# Single and double edits on a nanobody against an Embleya STAS domain

The target is a STAS domain-containing protein from an unclassified *Embleya*.

Target sequence: MYSCPSFTVTTVLAASSAVITVSGEIDVDAVPELEFALDRCLDQRSGVIRLDLGAVRFCDCAGLSALLRARLRAYGLGSTLLLHDVPPAVARLLTLTETDELFERRVAAA

Starting nanobody, numbered sequentially along the chain: EVQLVESGGGLVQAGGSLRLSCVASGIKKNQKLGAWYRQPPGNERDWVATIIKGLVIEADSVKGRFTVSRDNAKNTLYLQMNSLEPEDTATYYCWDLNNEIWGQGTLVTVSS

Modelled complex:
């Protein structure tokens, strides 16, 4: 019987962009589904991928690594990965690892 | 002015090892994030591995086999490649976040 999921992801594709909306907990169990959604957008060459994190309640090192892998892969393909509505759980992790510059200033640094 | 120069590529048999180096010159900022990418013949540039303040993150395809490291005093990024497979054949590039530039690349060929 279907139980309430602790993690959900939905993807909306547009002509040159995509929006991925994520809710719940981004941990080791969530990583495969999150990466599948991100890889799908990257494989289709979405120029801008917006990752909406507003409903995320938890993110650990496995989740952060997934976001970093997607960001680094996007750069190699010429895509832009933008984090939107970053909640405290994710913001704290980005600050502690000093990776917030990777996501916040990529266009301005060029 | 700012340049990244990769070296250490070559021909190696499967199961072998290589260490790639990427020397940066003309950089005025400490590099916070260094990355290696590779481009197999006729394919797109794939991310390989990244180091952030000593934390190493690698692509699934190279996990446990490749290790990235950095010598900040020499502005040098390294990629230690072990247990090489023919699928690792590619031109390897380093990338520097602060200046958003690519190196010239170094060719690695792994024969069976």
């Amino acid at each position: 019987m279907y139980s309430c999921p602790s993690f959900t992801v939905t993807t909306v594709l547009a002509a040159s962009s995509a929006v991925i909306t994520v809710s719940g907990e981004i941990d080791v169990d969530a990583v495969p589904e999150l990466e599948f959604a991100l890889d799908r957008c990257l494989d289709q060459r979405s120029g801008v991928i917006r990752l909406d994190l507003g409903a995320v309640r938890f993110c650990d090192c496995a989740g952060l690594s997934a976001l970093l892998r997607a960001r680094l892969r996007a750069y190699g393909l010429g895509s832009t990965l933008l984090l939107h509505d970053v909640p405290p759980a994710v913001a704290r992790l980005l600050t502690l690892t000093e990776t917030d510059e990777l996501f916040e200033r990529r266009v301005a640094a060029a | 002015e700012v340049q990244l120069v990769e070296s250490g590529g070559g021909l190696v048999q499967a199961g072998g090892s290589l260490r790639l180096s990427c020397v940066a010159s003309g950089i005025k900022k400490n590099q916070k994030l260094g990355a290696w990418y590779r481009q197999p013949p006729g394919n797109e540039r794939d991310w390989v591995a990244t180091i952030i303040k000593g934390l190493v993150i690698e692509a699934d395809s190279v996990k446990g086999r490749f290790t990235v490291s950095r010598d900040n005093a020499k502005n040098t990024l390294y990629l230690q490649m072990n247990s090489l497979e023919p699928e690792d054949t590619a031109t390897y590039y380093c990338w520097d976040l602060n200046n958003e530039i690519w190196g010239q690349g170094t060719l690695v060929t792994v024969s069976s």

Every structure and every binding outcome below was computed, not measured at the bench.

## L97D

L97 sat in CDR3 of the nanobody, where its greasy side chain packed against L102 on a target helix. The edit swapped it for a short, negatively charged aspartate.

Basically, L97D was predicted to push binding nowhere, so the starting design stayed on as the current lead.

In the model, the backbone of D97 made a hydrogen bond to the target's R105, and the binder's W47 picked up packing on R73. My inference is that these gains roughly paid for the lost leucine packing.

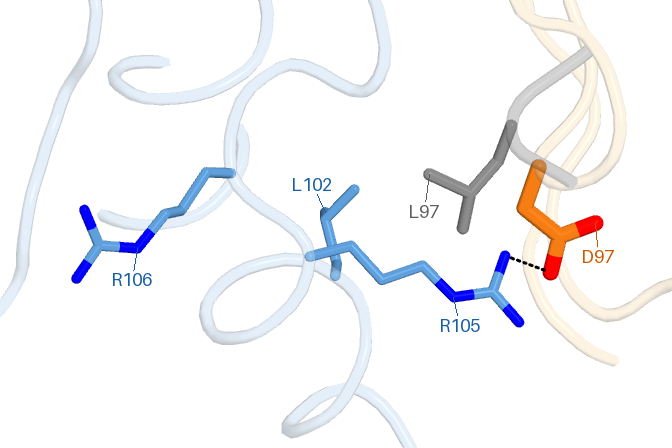
Close-up of L97D, with the old side chain in gray, the new one in orange and the target's L102, R105 and R106 in blue. Dashes in these pictures mark polar contacts in a single prediction; only those that persist from model to model count as bonds in the text.

## L33W + E100F

This mutant changed two loops at once. L33, in CDR1, packed on the target's L102. E100, in CDR3, only grazed Y75 and R106. Both became large aromatics.

Think of L33W plus E100F as a predicted downgrade to binding. The current lead was kept.

Neither new side chain was placed reliably by the model, so there are no new contacts to interpret. The two edits also can't be separated here, and the old contacts alone don't explain the loss.

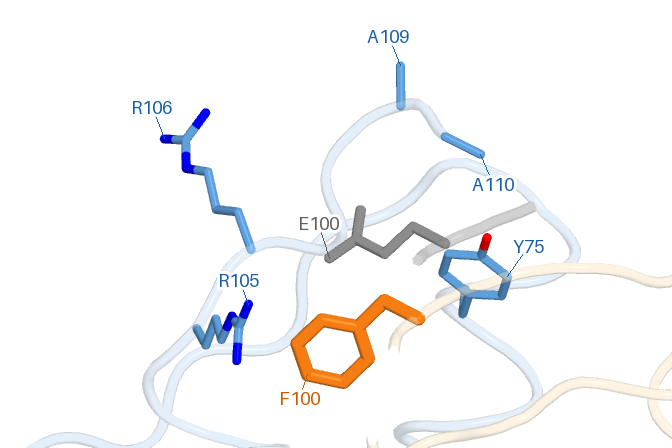
Close-up of E100F, with the target's Y75, R105, R106, A109 and A110.

## K53Y

K53 sat in CDR2 and reached a loop of the target, where it packed on E98 and formed a salt bridge with it. Tyrosine is bulky and can make hydrogen bonds, but it carries no positive charge.

log: mut=K53Y vs ref=the current lead -> predicted worse.

The lead was unchanged. Y53 had no trustworthy placement, so its contacts are unknown. The likely reason is simple: an acidic residue on the target lost its oppositely charged partner.

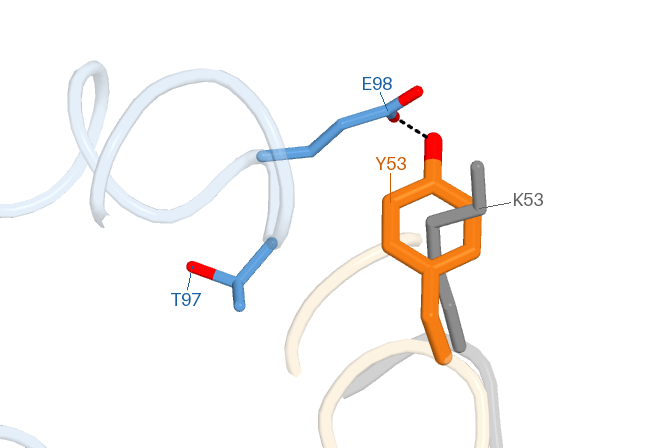
Close-up of K53Y, with the target's T97 and E98.

## K53Y + L97Q

Here the same K53 edit came with a second one. K53 still had its packing and salt bridge with the target's E98 to lose, and L97 its packing on L102. Glutamine at 97 is polar but uncharged.

Basically, K53Y with L97Q was predicted to push binding downward, and the lead stayed put.

Again, the model settled on no clear position for either new side chain. K53Y had already looked unfavorable alone, so this mutant doesn't show what L97Q contributed.

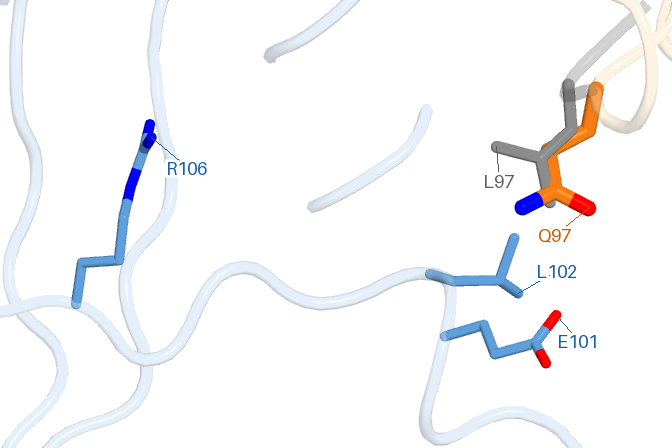
Close-up of L97Q, with the target's E101, L102 and R106.

## I57V

I57, at the far end of CDR2, packed on the target's L68, a helix residue. Valine keeps the branched, greasy character of isoleucine but is slightly smaller.

Think of I57V as a neutral edit for binding, as far as the prediction goes. The current lead was not replaced.

V57 packed on the target's R69 instead of L68. Presumably the two side chains are similar enough in size and polarity for the site to accept either.

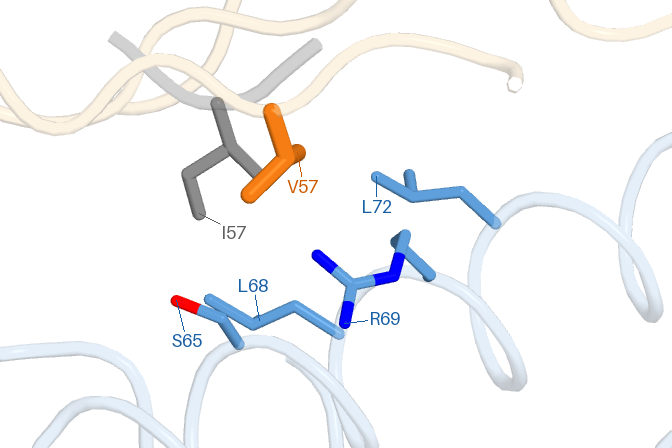
Close-up of I57V, with the target's S65, L68, R69 and L72.

## I57F

This was the same position and the same starting contact, I57 against the target's L68, but now with a much larger, flat aromatic ring.

log: mut=I57F vs ref=the current lead -> predicted much worse.

The lead carried on as before. The model gave no dependable position for F57. Since valine was tolerated, greasiness alone isn't enough here, and I'd infer that the ring was too big for the space.

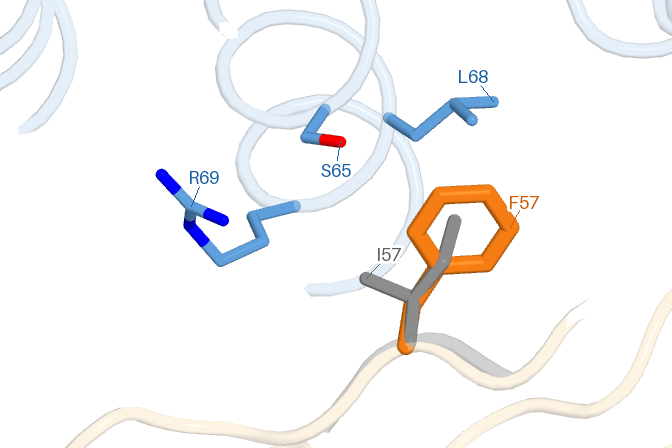
Close-up of I57F, with the target's S65, L68 and R69.

## L55M + E100R

L55, in CDR2, had no steady contact with the target. E100, in CDR3, just skimmed Y75 and R106. The edits put a longer, flexible methionine at 55 and reversed the charge at 100.

Basically, L55M with E100R was predicted to push binding upward. This mutant became the current lead, so M55 and R100 were carried forward.

M55 lightly touched S65 and L68. The side chain of R100 made a hydrogen bond to the backbone of the target's E101, though it also sat near the like-charged R71. That hydrogen bond may have helped, but the pair was tested together and neither edit can claim the gain.

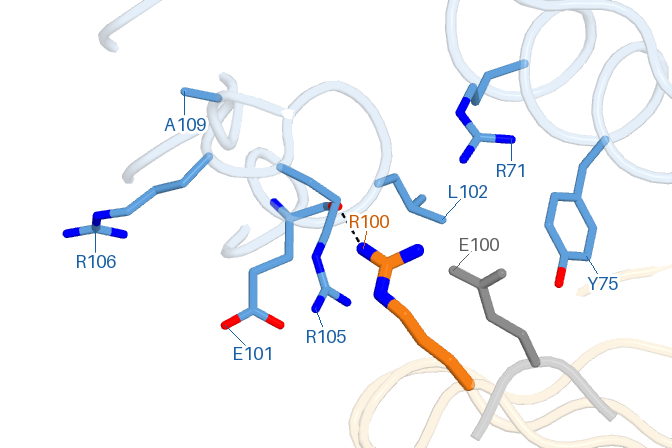
Close-up of E100R, with the target's R71, Y75, E101, L102, R105, R106 and A109.

## L97F

Back to CDR3, where L97 still packed on the target's L102 in the new lead. Phenylalanine is also greasy, but larger and aromatic.

Think of L97F as a predicted downgrade to binding. The M55/R100 design remained the lead.

F97 did pack, on both L72 and L102, yet the neighboring W95 of the binder lost its own contact with L102. A plausible reading is that the bulkier ring gained its contacts at its neighbor's expense.

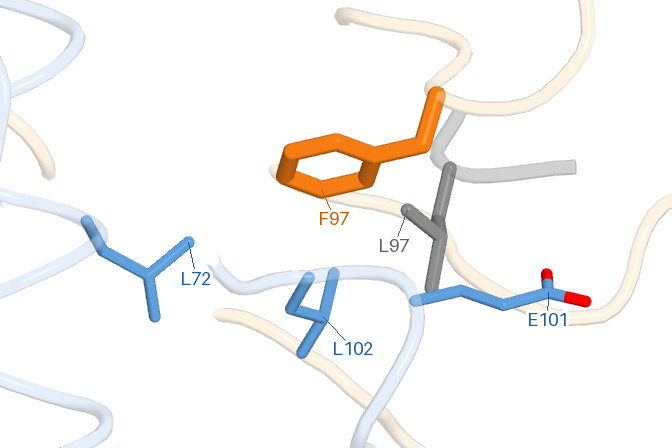
Close-up of L97F, with the target's L72, E101 and L102.

## I57F again

The phenylalanine at 57 was retried on the updated lead, in which I57 packed on both L68 and R69 of the target.

log: mut=I57F vs ref=the current lead -> predicted much worse.

No change of lead, then. F57 once more lacked a reliable placement. The changes at 55 and 100 hadn't made the position any more welcoming to a large ring, which fits the earlier guess about size.

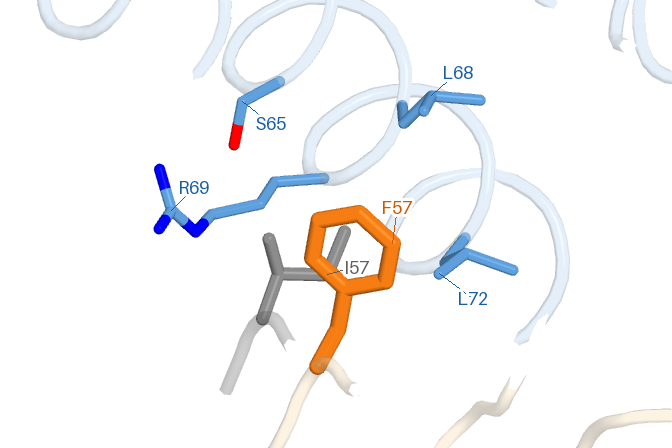
Close-up of I57F, with the target's S65, L68, R69 and L72.

## W95Y + R100E

W95, in CDR3, hydrogen-bonded to the target's Y75 and packed on Y75 and L102. R100 held the backbone of E101 while sitting near R71. The edits shrank the first aromatic and put the starting glutamate back at 100.

Basically, W95Y with R100E was predicted to push binding downward. The lead kept both original residues.

Y95 retained the hydrogen bond and packing with Y75 but lost L102. E100 packed on Y75 and no longer bonded to E101, and the binder's Y37 lost its packing on G76. The smaller ring and the missing hydrogen bond could each have contributed; this mutant can't divide the blame.

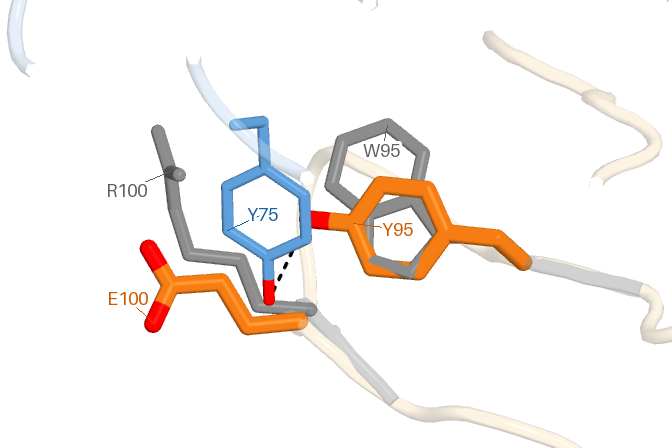
Close-up of R100E and W95Y, with the old binder laid onto the new pose and the target's Y75 drawn.

## L33W + R100Y

L33, in CDR1, packed on the target's L102, and R100 had its hydrogen bond to the backbone of E101. Both were replaced by aromatics.

Think of L33W plus R100Y as a predicted downgrade to binding. The current lead stood.

W33 still packed on L102, and Y100 packed on Y75 and R105. Against that, the E101 hydrogen bond was gone and W95 lost L102. Perhaps the added bulk disturbed that neighboring contact, but the two edits weren't tested apart.

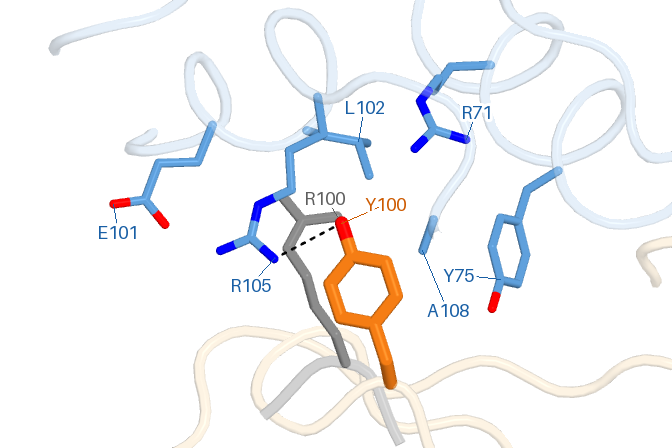
Close-up of R100Y, with the target's R71, Y75, E101, L102, R105 and A108.

## L97N

L97 again, still packed on the target's L102. Asparagine is shorter and polar, with no charge.

log: mut=L97N vs ref=the current lead -> predicted worse.

The lead was retained. N97 kept some packing on L102, but W95 lost its contact there. A polar side chain is probably a poorer match for a leucine, although L97D had come out neutral on the starting design, so polarity can't be the whole story.

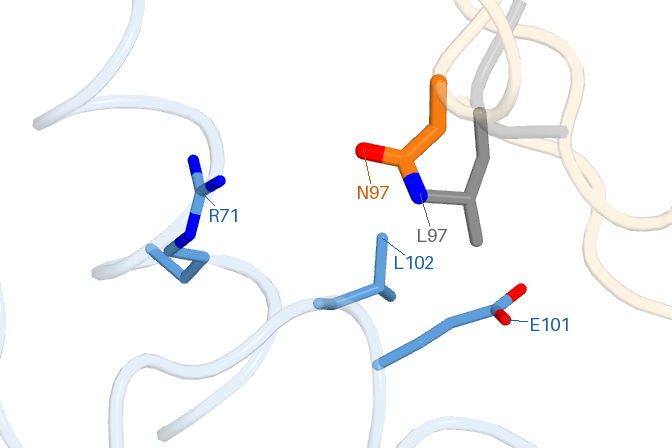
Close-up of L97N, with the target's R71, E101 and L102.

## K53G + L97F

In this model of the lead, K53 only brushed L96, T97 and E98 of the target, while L97 packed on L102. Glycine removed the side chain at 53 altogether, and phenylalanine returned at 97.

Basically, K53G with L97F was predicted to push binding far downward, and the lead was left alone.

Neither G53 nor F97 was positioned with confidence. L97F had already looked unfavorable alone. Losing the lysine's positive charge near E98 may have added to the damage, but K53G wasn't isolated.

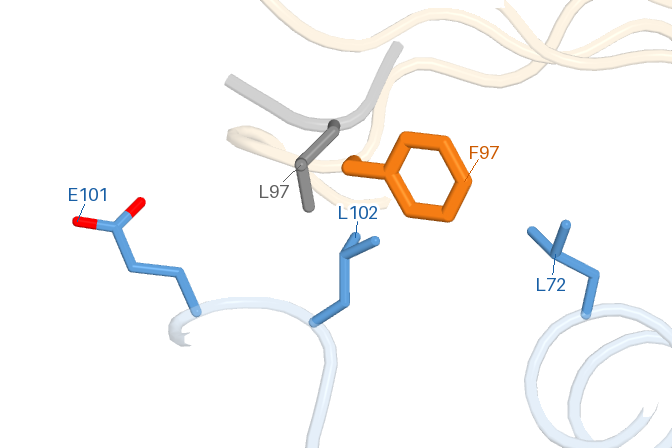
Close-up of L97F, with the target's L72, E101 and L102.

## I52A

I52, in the middle of CDR2, packed on the target's T99. Alanine cut this greasy side chain down to a single methyl group.

Think of I52A as a large predicted upgrade to binding. It became the current lead, joining M55 and R100.

A52 itself made only light contact with T97 and T99, and the binder's L33 lost L102. But M55 now packed on S65, L68 and T97. My inference is that the smaller residue left room for the methionine to settle in.

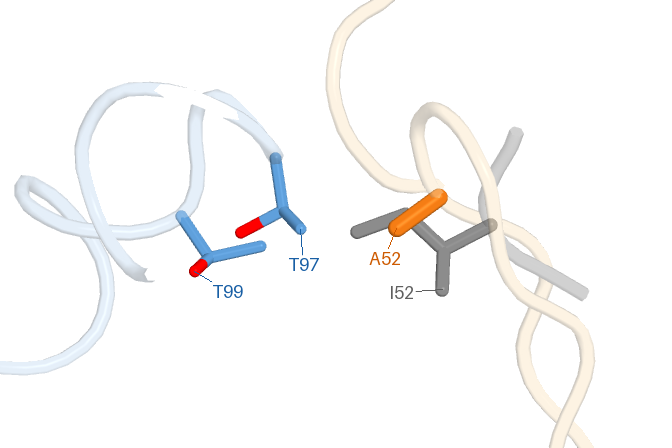
Close-up of I52A, with the target's T97 and T99.

## K32R + K53G

Two lysines faced the target's acidic patch. K32, in CDR1, packed on E98 and formed a salt bridge with E101. K53, in CDR2, packed on T97 and E98 and formed a salt bridge with E98. One became arginine, the other glycine.

log: mut=K32R+K53G vs ref=the current lead -> predicted much worse.

The I52A design stayed in front. R32 shifted its salt bridge to E98, while G53 barely reached T97. M55 lost L68, W95 lost L102 and L97 lost E101. With position 32 still positively charged, the missing lysine at 53 is a reasonable suspect, but not a proven one.

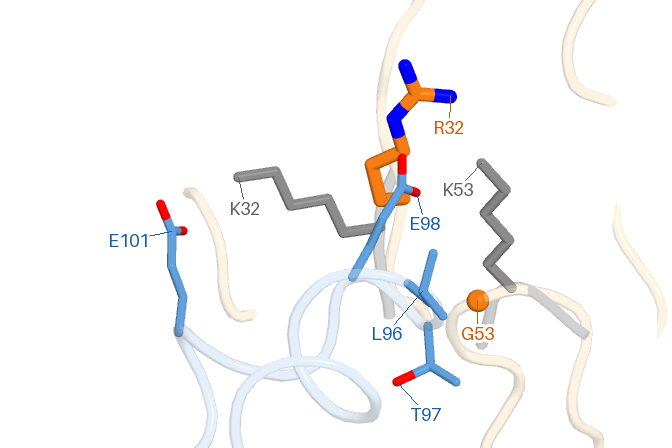
Close-up of K53G and K32R, with the target's L96, T97, E98 and E101.

## A52L + K53I

A52 touched T97 and T99 lightly, and K53 had its salt bridge with the target's E98 plus packing on T97 and E98. Both became larger or greasier: leucine at 52, isoleucine at 53.

Basically, A52L with K53I was predicted to push binding far downward, leaving the lead as it was.

L52 packed on L68 and T99, and I53 still packed on E98, but without a charge to offer it. M55 lost L64 and L68, K32 lost its salt bridge with E101, and R100 moved against the like-charged R105. Refilling position 52 may have crowded M55, though the loss of K53 is tangled up in the same result.

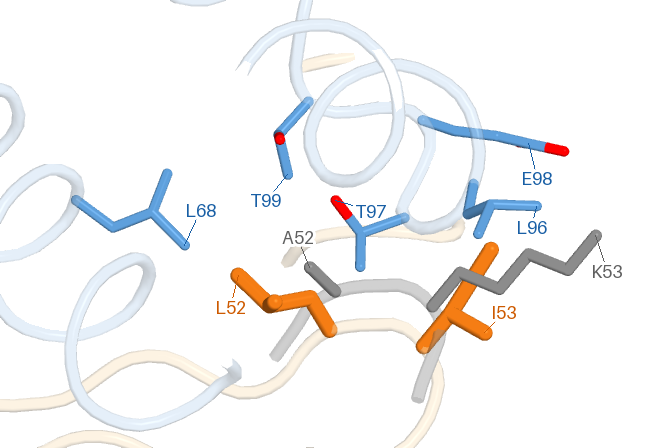
Close-up of K53I and A52L, with the target's L68, L96, T97, E98 and T99.

## I57G

In the current lead, I57 packed on S65 and L68 of the target. Glycine took that side chain away.

Think of I57G as a large predicted downgrade to binding. The lead held.

There was no trustworthy pose for the mutant. The likely cause is the loss of greasy surface against L68.

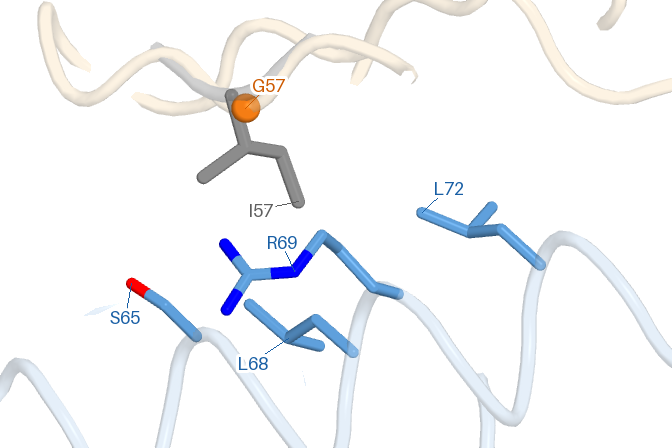
Close-up of I57G, with the variant laid onto the earlier design's pose and the target's S65, L68, R69 and L72 drawn.

## L97R

L97 now packed on both E101 and L102 of the target. Arginine is long and positively charged.

log: mut=L97R vs ref=the current lead -> predicted much worse.

The lead survived unchanged. R97 had no reliable placement, so the contacts don't say why. A bulky charge is plausibly a bad replacement for a leucine packed on a leucine, even with E101 nearby.

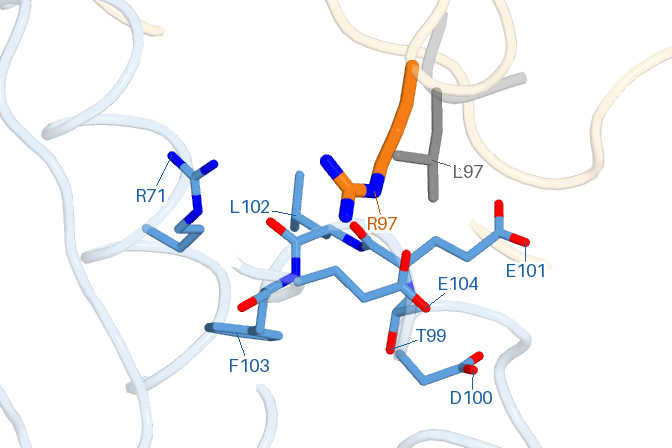
Close-up of L97R, with the variant laid onto the earlier design's pose and the target's R71, T99, D100, E101, L102, F103 and E104 drawn.

## The final design

The best design overall was the I52A mutant, which carried L55M, E100R and I52A together. It was predicted to bind far better than the start.

Final sequence: EVQLVESGGGLVQAGGSLRLSCVASGIKKNQKLGAWYRQPPGNERDWVATIAKGMVIEADSVKGRFTVSRDNAKNTLYLQMNSLEPEDTATYYCWDLNNRIWGQGTLVTVSS

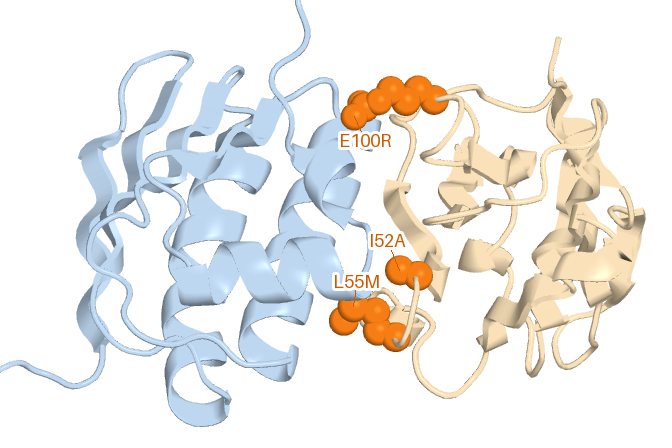
The whole final complex, target pale blue and binder pale orange, with the side chains that differ from the start as orange spheres.

## What this target wants from a binder

The predictions favor a greasy CDR2 surface against the target's helix around L64, S65 and L68. Position 57 wants a medium-sized branched side chain: isoleucine and valine looked equivalent, while phenylalanine and glycine both looked much worse. Position 52 seems better small, with methionine at 55 filling the space nearby. Leucine at 52 was only tried alongside a change at 53, so that warning is softer.

The acidic stretch at E98 and E101 calls for positive charge. Keep lysine at 53: every mutant that lost it was predicted to be worse, though only K53Y was tested alone. K32 adds a second positive contact there.

In CDR3, leucine is the safest choice at 97. Phenylalanine, asparagine and arginine all scored as losses on later leads, and aspartate merely broke even on the start. W95 bridges Y75 and L102 and is worth keeping, although its only replacement came with another edit. Arginine at 100 goes with the better designs, but its own share was never isolated. Tryptophan at 33 did poorly twice, each time with a partner.

The framework residues Y37, E44 and W47 also contact the target, at L72, R45 and R69 among others. They were never varied, so the sensible default is to leave them alone.